# Side-chain changes at a nanobody interface with SdhE

The starting design is a 124-residue nanobody (VHH) modelled against the FAD assembly factor SdhE from Pseudomonadota. Its three binding loops, CDR1 to CDR3, meet a largely helical and acidic surface.

Target sequence: MPQEIDPQARRRRVQYRANHRGTKEMDILLGRFADATLEQMTAGELVLFEQMLALPDPQLDGWIRGDQPPEIFADLIERIRAFHRF

Starting nanobody: QVQLVESGGGLVQAGDSLRVSCAGSGFSGPVVRMGWFRQAPGKEREFVASIGSRGIIYYADSVRGRFTISRDNAESMMYLQMNSLKPEDTAVYYCAARQHFAPSARDPEYYQYWGQGTQVTVSS

The two are predicted to dock like this:
Amino acid sequence: MPQEIDPQARRRRVQYRANHRGTKEMDILLGRFADATLEQMTAGELVLFEQMLALPDPQLDGWIRGDQPPEIFADLIERIRAFHRF
Amino acid sequence: QVQLVESGGGLVQAGDSLRVSCAGSGFSGPVVRMGWFRQAPGKEREFVASIGSRGIIYYADSVRGRFTISRDNAESMMYLQMNSLKPEDTAVYYCAARQHFAPSARDPEYYQYWGQGTQVTVSS
Repeated sequence: MPQEIDPQARRRRVQYRANHRGTKEMDILLGRFADATLEQMTAGELVLFEQMLALPDPQLDGWIRGDQPPEIFADLIERIRAFHRF
Repeated sequence: QVQLVESGGGLVQAGDSLRVSCAGSGFSGPVVRMGWFRQAPGKEREFVASIGSRGIIYYADSVRGRFTISRDNAESMMYLQMNSLKPEDTAVYYCAARQHFAPSARDPEYYQYWGQGTQVTVSS
């Protein structure tokens, strides 16, 4: 039995997860980006962002600060870097 | 209305270098990724290289070490420097771009905008 994904529920979930990382630094890096950009994301972009947010914060922090991300997240990491002017 | 216009194609001999350019205009916002694809007669279009807004680059294995992609975001320009050209590099080279992030840097299905192409011919 297929289940439809409520796009607004996904946005609320992504916004919550981006803003509740457990450190102020990661809340700023991910949460402020989410607050500024989520309304304009396509459904595909939201899925990618949600997938990335499920990964450990030390890895995300490394990618945002200059480590090479995996191809699947390369564009998204570049968007986050641009938002914070890295 | 977005436009991508390639230039700089031509006829060269094997071992020569050539630089192709892509001028973009009409984008409604930031360009997330730009890329070069090529198509030889009788073959499918193939990925050559792509570059993101902050400089993350991917190359096809067949061109790695010989080709260099670069991008000028302020002027909406992208370049492909092609060194050590081989007859196998003969193709129409297409500029492509997208404004959304996507899970692949190489798959043409994730590119929204395409140029008309510029011919590169490498004689032996």

Numbering is sequential along each chain and follows no antibody scheme. In CDR1, R33 forms salt bridges with target D75 and E78. The CDR2 backbone hydrogen-bonds to target E78, while Y58 rests on target E71 and A74. CDR3 sets F101 against target M41, E45, L48, D75 and L76, and its R98 and R106 pair with target D75 and E71, respectively.

All structures and reported effects come from computational prediction, and none is measured. Each trial changes the template, meaning the best design so far, and is compared with it.

## Trial 1. V32T/H100R

V32T/H100R is predicted to stabilize the complex. In CDR1, T32 keeps valine's packing on target D75 and also touches R79. In CDR3, H100 rests against target T42 and E45, whereas the longer, positively charged R100 forms a salt bridge with E45 and a hydrogen bond to the backbone of Q40. Both residues plausibly suit these polar surroundings, though their contributions cannot be separated. This design becomes the template.

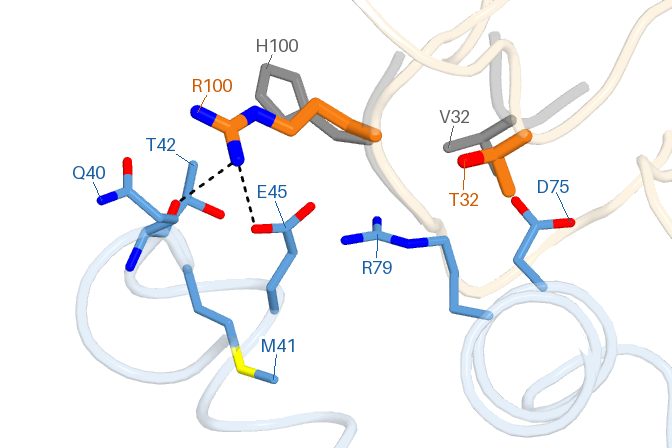
H100R and V32T near target Q40, E45, D75 and R79, with old side chains in gray, new ones in orange and target residues in blue. In every panel, a dashed line is a polar contact in that particular model; the text follows the consensus of the predictions, so the two can differ.

## Trial 2. S53I/R54E/I56L

With S53I/R54E/I56L in CDR2, predicted binding is improved. I53 trades the serine's backbone hydrogen bond for packing on target E78 and A82. E54 still lies against target E78, R81 and A82, and its negative charge may suit the neighborhood of R81 better than arginine does. L56 keeps contact with target P69, A74 and E78 but leaves I77 and R81. Elsewhere, binder T32 and the Q99 backbone gain hydrogen bonds to target R79. All three changes enter the template.

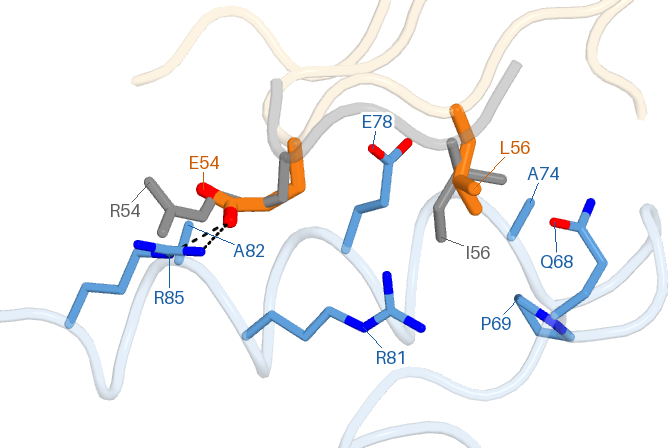
I56L and R54E beside target P69, A74, E78, R81, A82 and R85.

## Trial 3. L56F/A102P/S104I

L56F/A102P/S104I is predicted to bind far worse, and the model cannot place the nanobody reliably. In the template, the A102 backbone hydrogen-bonds to target D75, and proline lacks the amide hydrogen to donate such a bond. Phenylalanine could also crowd the site of L56, while binder S104 only grazes target E71. These causes remain conjecture, and the template is kept.

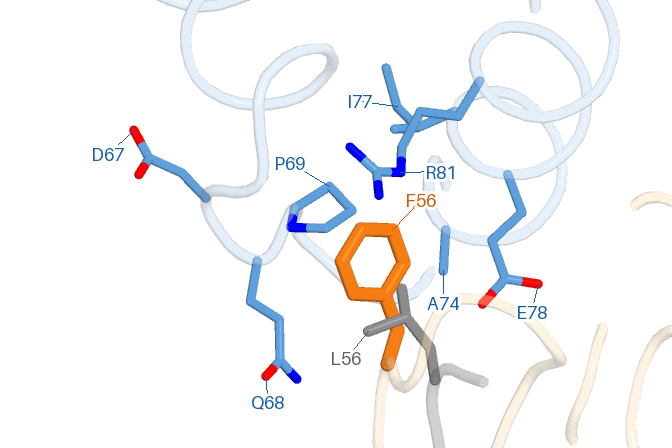
L56F with target P69, A74, I77, E78 and R81.

## Trial 4. I53S/E54R/P103S

I53S/E54R/P103S is predicted to destabilize the complex considerably. Two changes restore starting residues in CDR2: S53 hardly reaches target E78 and leaves A82, while R54 exchanges packing on target R81 for a hydrogen bond to the F86 backbone. In CDR3, S103 still touches target L48 and I72 but lacks proline's rigidity. The binder also loses its hydrogen bonds from T32 and Q99 to target R79, so the cost may be spread across loops. The template stands.

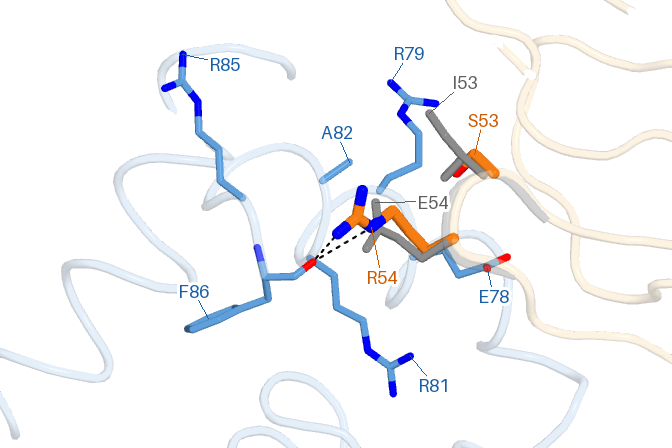
E54R and I53S near target E78, R81, A82 and F86.

## Trial 5. L56I/F101Y

Predicted binding is greatly reduced by L56I/F101Y. Y101 leaves target M41, E45, L48 and L76, loses the backbone hydrogen bond to E45, and lies on D75 and R79 instead. Binder T32 loses its contacts with that same pair. The added hydroxyl may fit poorly in the partly hydrophobic site that phenylalanine occupies. I56 leaves target A74 for I77 and R81, but earlier templates accommodate isoleucine here, making tyrosine the likelier cause. Neither change is kept.

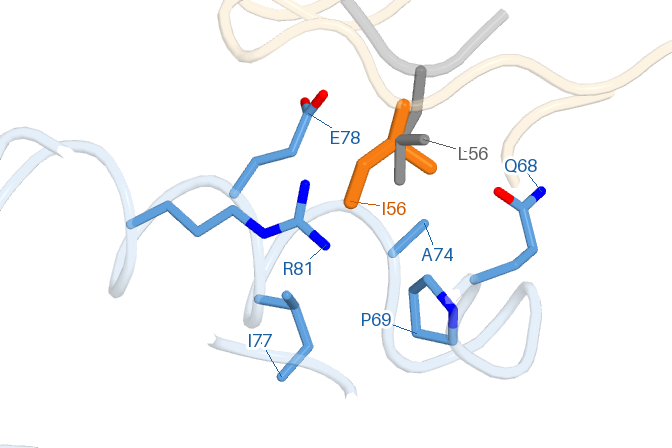
L56I among target P69, A74, I77, E78 and R81.

## Trial 6. R33Q/Y58D

R33Q/Y58D is predicted to bind much worse, with no dependable arrangement of the two chains. Neutral glutamine cannot reproduce the salt bridges from R33 to target D75 and E78. Aspartate replaces the ring resting on target E71 and A74 with another negative charge. Both changes probably weaken the electrostatic match to this acidic helix, and the template remains.

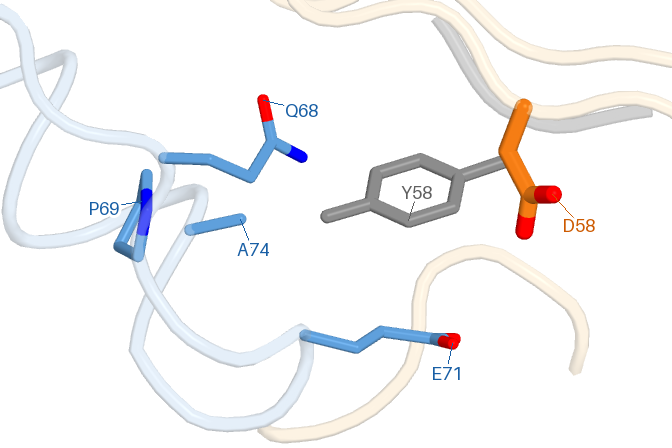
Y58D near target E71 and A74, with the variant laid onto the template's pose.

## Trial 7. T32V/G55F

A large destabilization of the complex is predicted for T32V/G55F. Valine resembles threonine in shape but has no hydroxyl, and V32 keeps target D75 while losing both packing and hydrogen bonding with R79. The bond from binder Q99 to that arginine also disappears. F55 retains the backbone hydrogen bond to target E78 without gaining any packing, and it may strain a turn suited to glycine. The pair is discarded.

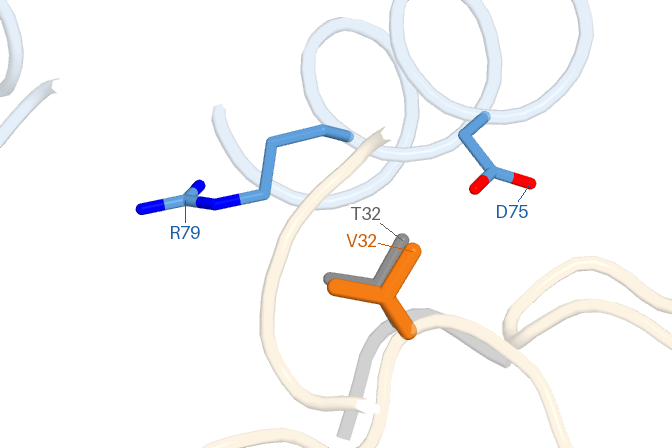
T32V next to target D75 and R79.

## Trial 8. I53A/G55A/Y58E

For I53A/G55A/Y58E, all in CDR2, predicted binding is sharply reduced. A53 makes a backbone hydrogen bond to target E78 but loses isoleucine's packing on E78 and A82. A55 keeps its own backbone bond to E78. E58 leaves target A74 and brings a negative charge close to E71. Lost packing and charge repulsion are both plausible causes, and the template is unaltered.

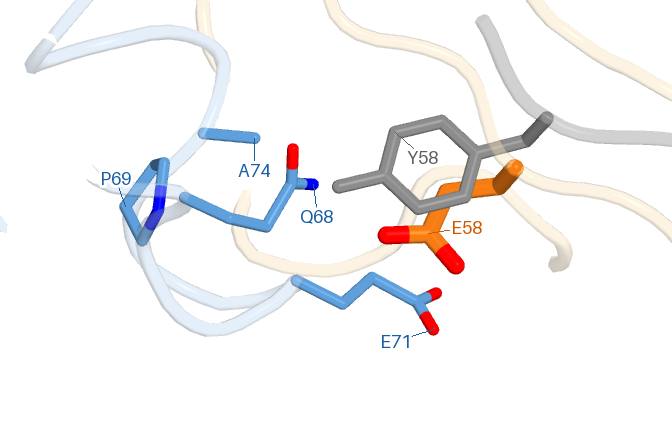
Y58E beside target E71 and A74.

## Trial 9. G55A/F101W

The G55A/F101W variant is predicted to bind far worse. A55 again preserves the backbone bond to target E78. W101 abandons target M41, E45, L48 and L76 and settles on D75, E78, R79 and A82, while binder T32 loses its contacts with D75 and R79. The resemblance to Y101 suggests that rings larger than phenylalanine do not fit the original site, although a cost from A55 cannot be excluded. The template is retained.

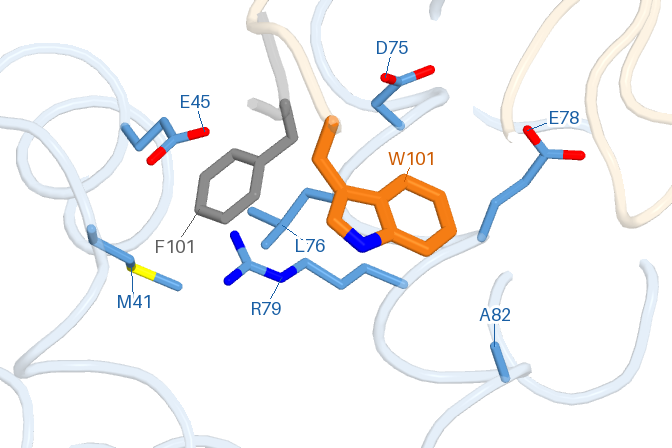
F101W with target M41, E45, D75, L76, E78, R79 and A82.

## Trial 10. G52N/E54Q

G52N/E54Q is predicted to destabilize the complex severely, leaving its geometry uncertain. Binder G52 just grazes target E78, and there may be little room for a side chain beneath CDR2. Q54 keeps roughly the shape of glutamate but removes the negative charge near target R81. Neither explanation can be checked without a reliable structure, and neither change is adopted.

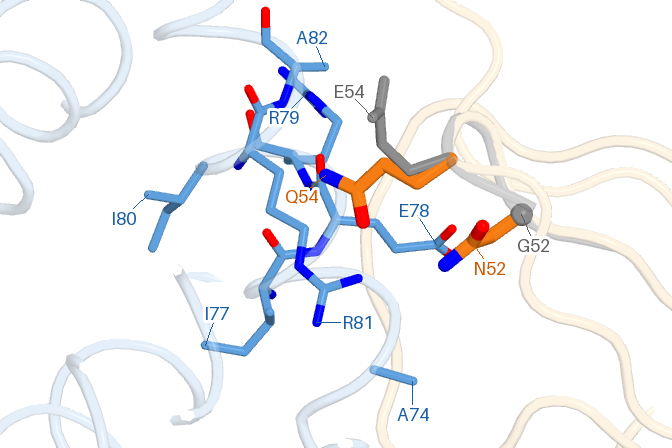
E54Q and G52N near target E78, R81 and A82, with the variant superposed on the template's pose.

## Trial 11. I53T/A102G

Predicted binding is much reduced with I53T/A102G. The smaller, more polar T53 loses target A82 and scarcely touches E78. In CDR3, G102 loses the backbone hydrogen bond to target D75, perhaps because glycine loosens the loop. The hydrogen bond from binder T32 to target R79 goes as well. The template carries on as before.

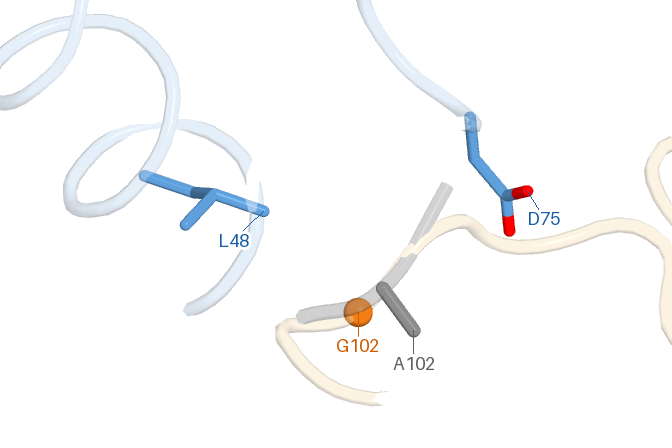
A102G near target L48 and D75.

## Trial 12. T32I/G52Y

T32I/G52Y is predicted to bind substantially worse, and no trustworthy complex emerges. Isoleucine removes the hydroxyl that lets T32 hydrogen-bond to target R79. Tyrosine puts a large ring where glycine lies close to target E78, which could push CDR2 away from the helix. Both changes are set aside.

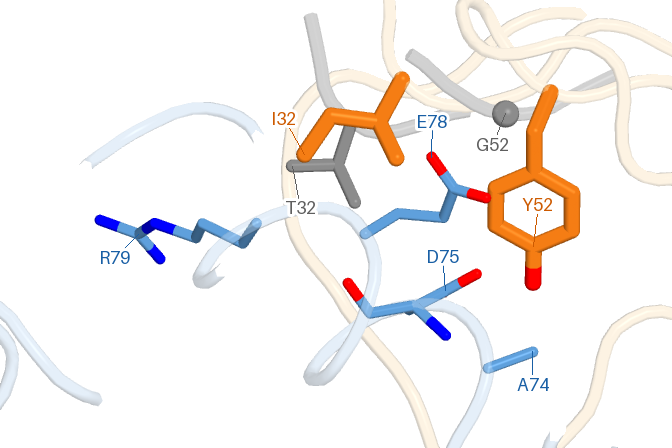
G52Y and T32I with target A74, D75, E78 and R79.

## Trial 13. L56H/F101K

L56H/F101K brings a large predicted destabilization of the complex, and the nanobody's position is unresolved. Both changes replace hydrophobic side chains with polar ones. Histidine may cover target P69 and A74 less well than leucine. Although target E45 and D75 are nearby, lysine would bring a charge against L48 and L76, where burial is probably costly. The template stays.

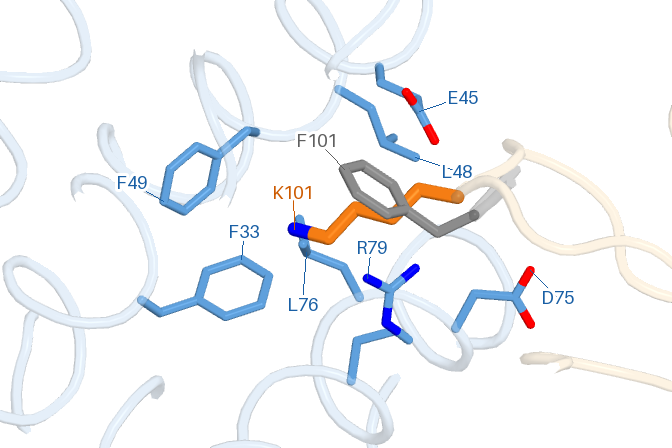
F101K among target E45, L48, D75 and L76, with the variant placed on the template's pose.

## Trial 14. Y58F/R106A

Y58F/R106A leaves predicted binding essentially unchanged. F58 packs on target E71 and A74 just as tyrosine does, suggesting that the hydroxyl adds little. In CDR3, A106 gives up the salt bridge to target E71 at no apparent net cost, possibly because that pairing is exposed to water. With no clear gain, the template keeps Y58 and R106.

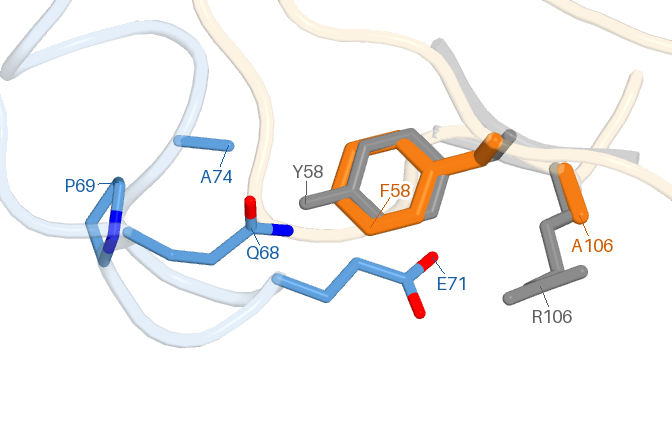
Y58F and R106A beside target E71 and A74.

## Trial 15. L56R/P103M/A105L

With L56R/P103M/A105L, the nanobody is predicted to bind far worse. R56 gains hydrogen bonds to target Q68 and the G66 backbone but leaves A74. In CDR3, M103 keeps target I72 and loses L48, while L105 loses the backbone hydrogen bond to target E71. Binder A102 also loses its bond to target D75. The bulkier residues appear to unseat CDR3, outweighing the new CDR2 bonds. None is carried forward.

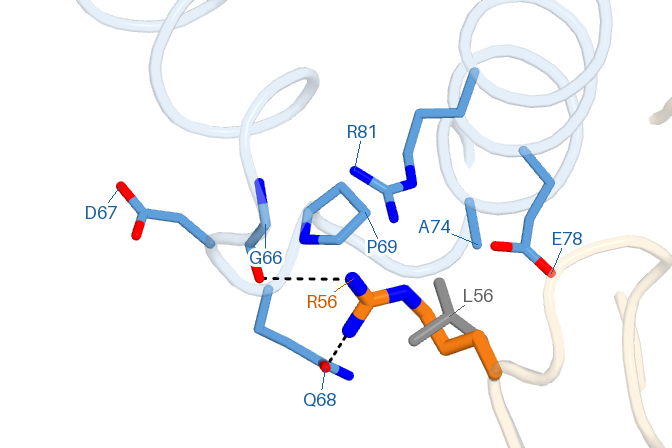
L56R with target G66, Q68, P69, A74 and E78.

## Trial 16. G52R/Y58F/R98K

Predicted binding is heavily reduced for G52R/Y58F/R98K, which yields no credible binding geometry. F58 is tolerated in trial 14, so suspicion falls on the other changes. R52 adds a long side chain in place of glycine, and K98 keeps the positive charge but may not reproduce arginine's salt bridge to target D75. The template is unchanged.

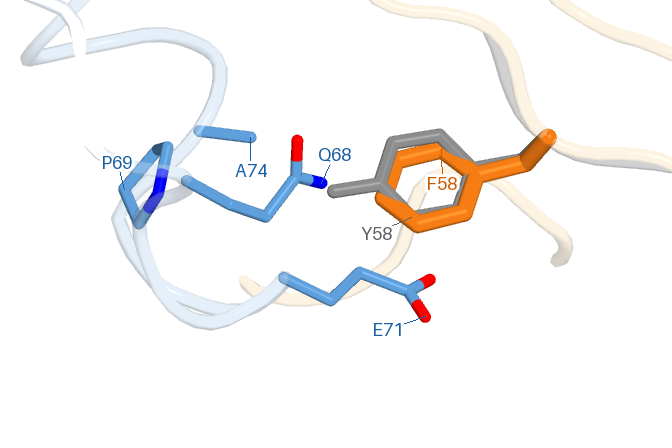
Y58F near target E71 and A74, with the variant overlaid on the template's pose.

## Trial 17. R100L/F101I

R100L/F101I is predicted to stabilize the complex. L100 gives up the salt bridge to target E45 and the hydrogen bond to Q40, and makes only glancing contacts. I101 leaves target M41 and L48 but keeps D75, L76 and the backbone bond to E45, and it adds R79. Binder P30 also comes to rest on target R79. A compact hydrophobic residue at 101 may let the loops settle more closely, though the contacts do not fully explain the gain. Both changes join the template.

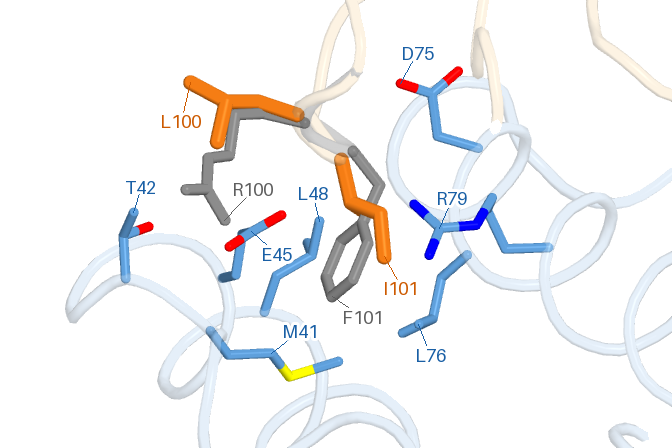
F101I and R100L with target T42, E45, L48, D75, L76 and R79.

## The final design

The best design comes from trial 17 and carries V32T/S53I/R54E/I56L/H100L/F101I relative to the start. It is predicted to bind far better than the starting nanobody, with a confidently modelled interface in which E54 also forms a salt bridge to target R85.

Final nanobody: QVQLVESGGGLVQAGDSLRVSCAGSGFSGPVTRMGWFRQAPGKEREFVASIGIEGLIYYADSVRGRFTISRDNAESMMYLQMNSLKPEDTAVYYCAARQLIAPSARDPEYYQYWGQGTQVTVSS

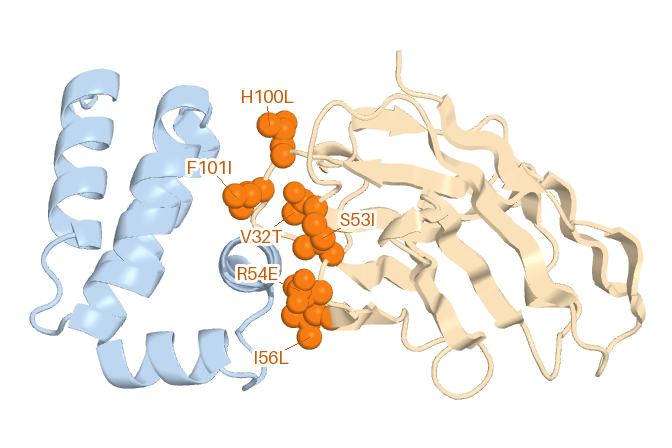
The final complex, with the target in pale blue, the binder in pale orange and side chains that differ from the start as orange spheres.

## What SdhE wants from a binder

The predictions favor a binder that matches the charges along the target surface from E71 to R85. Binder R33 and R98 meet the acidic center at target D75 and E78, T32 offers a hydroxyl to R79, and E54 faces the basic end at R81 and R85. Backbone hydrogen bonds from CDR2 to target E78, and from CDR3 to target E45, E71 and D75, accompany these pairings.

Favored packing comes from binder I53 on target A82, L56 on P69 and A74, and tyrosine or phenylalanine at 58 on E71 and A74. In CDR3, the models favor isoleucine or phenylalanine at 101 against target L76, followed by A102 and P103. The salt bridges from binder positions 100 and 106 appear dispensable.

The predictions disfavor replacing binder G52 or G55, placing an acid at 58, shrinking I53, putting tyrosine, tryptophan or lysine at 101, and disturbing the loop from 102 to 105. Because every trial combines changes, these preferences at individual positions remain inferences.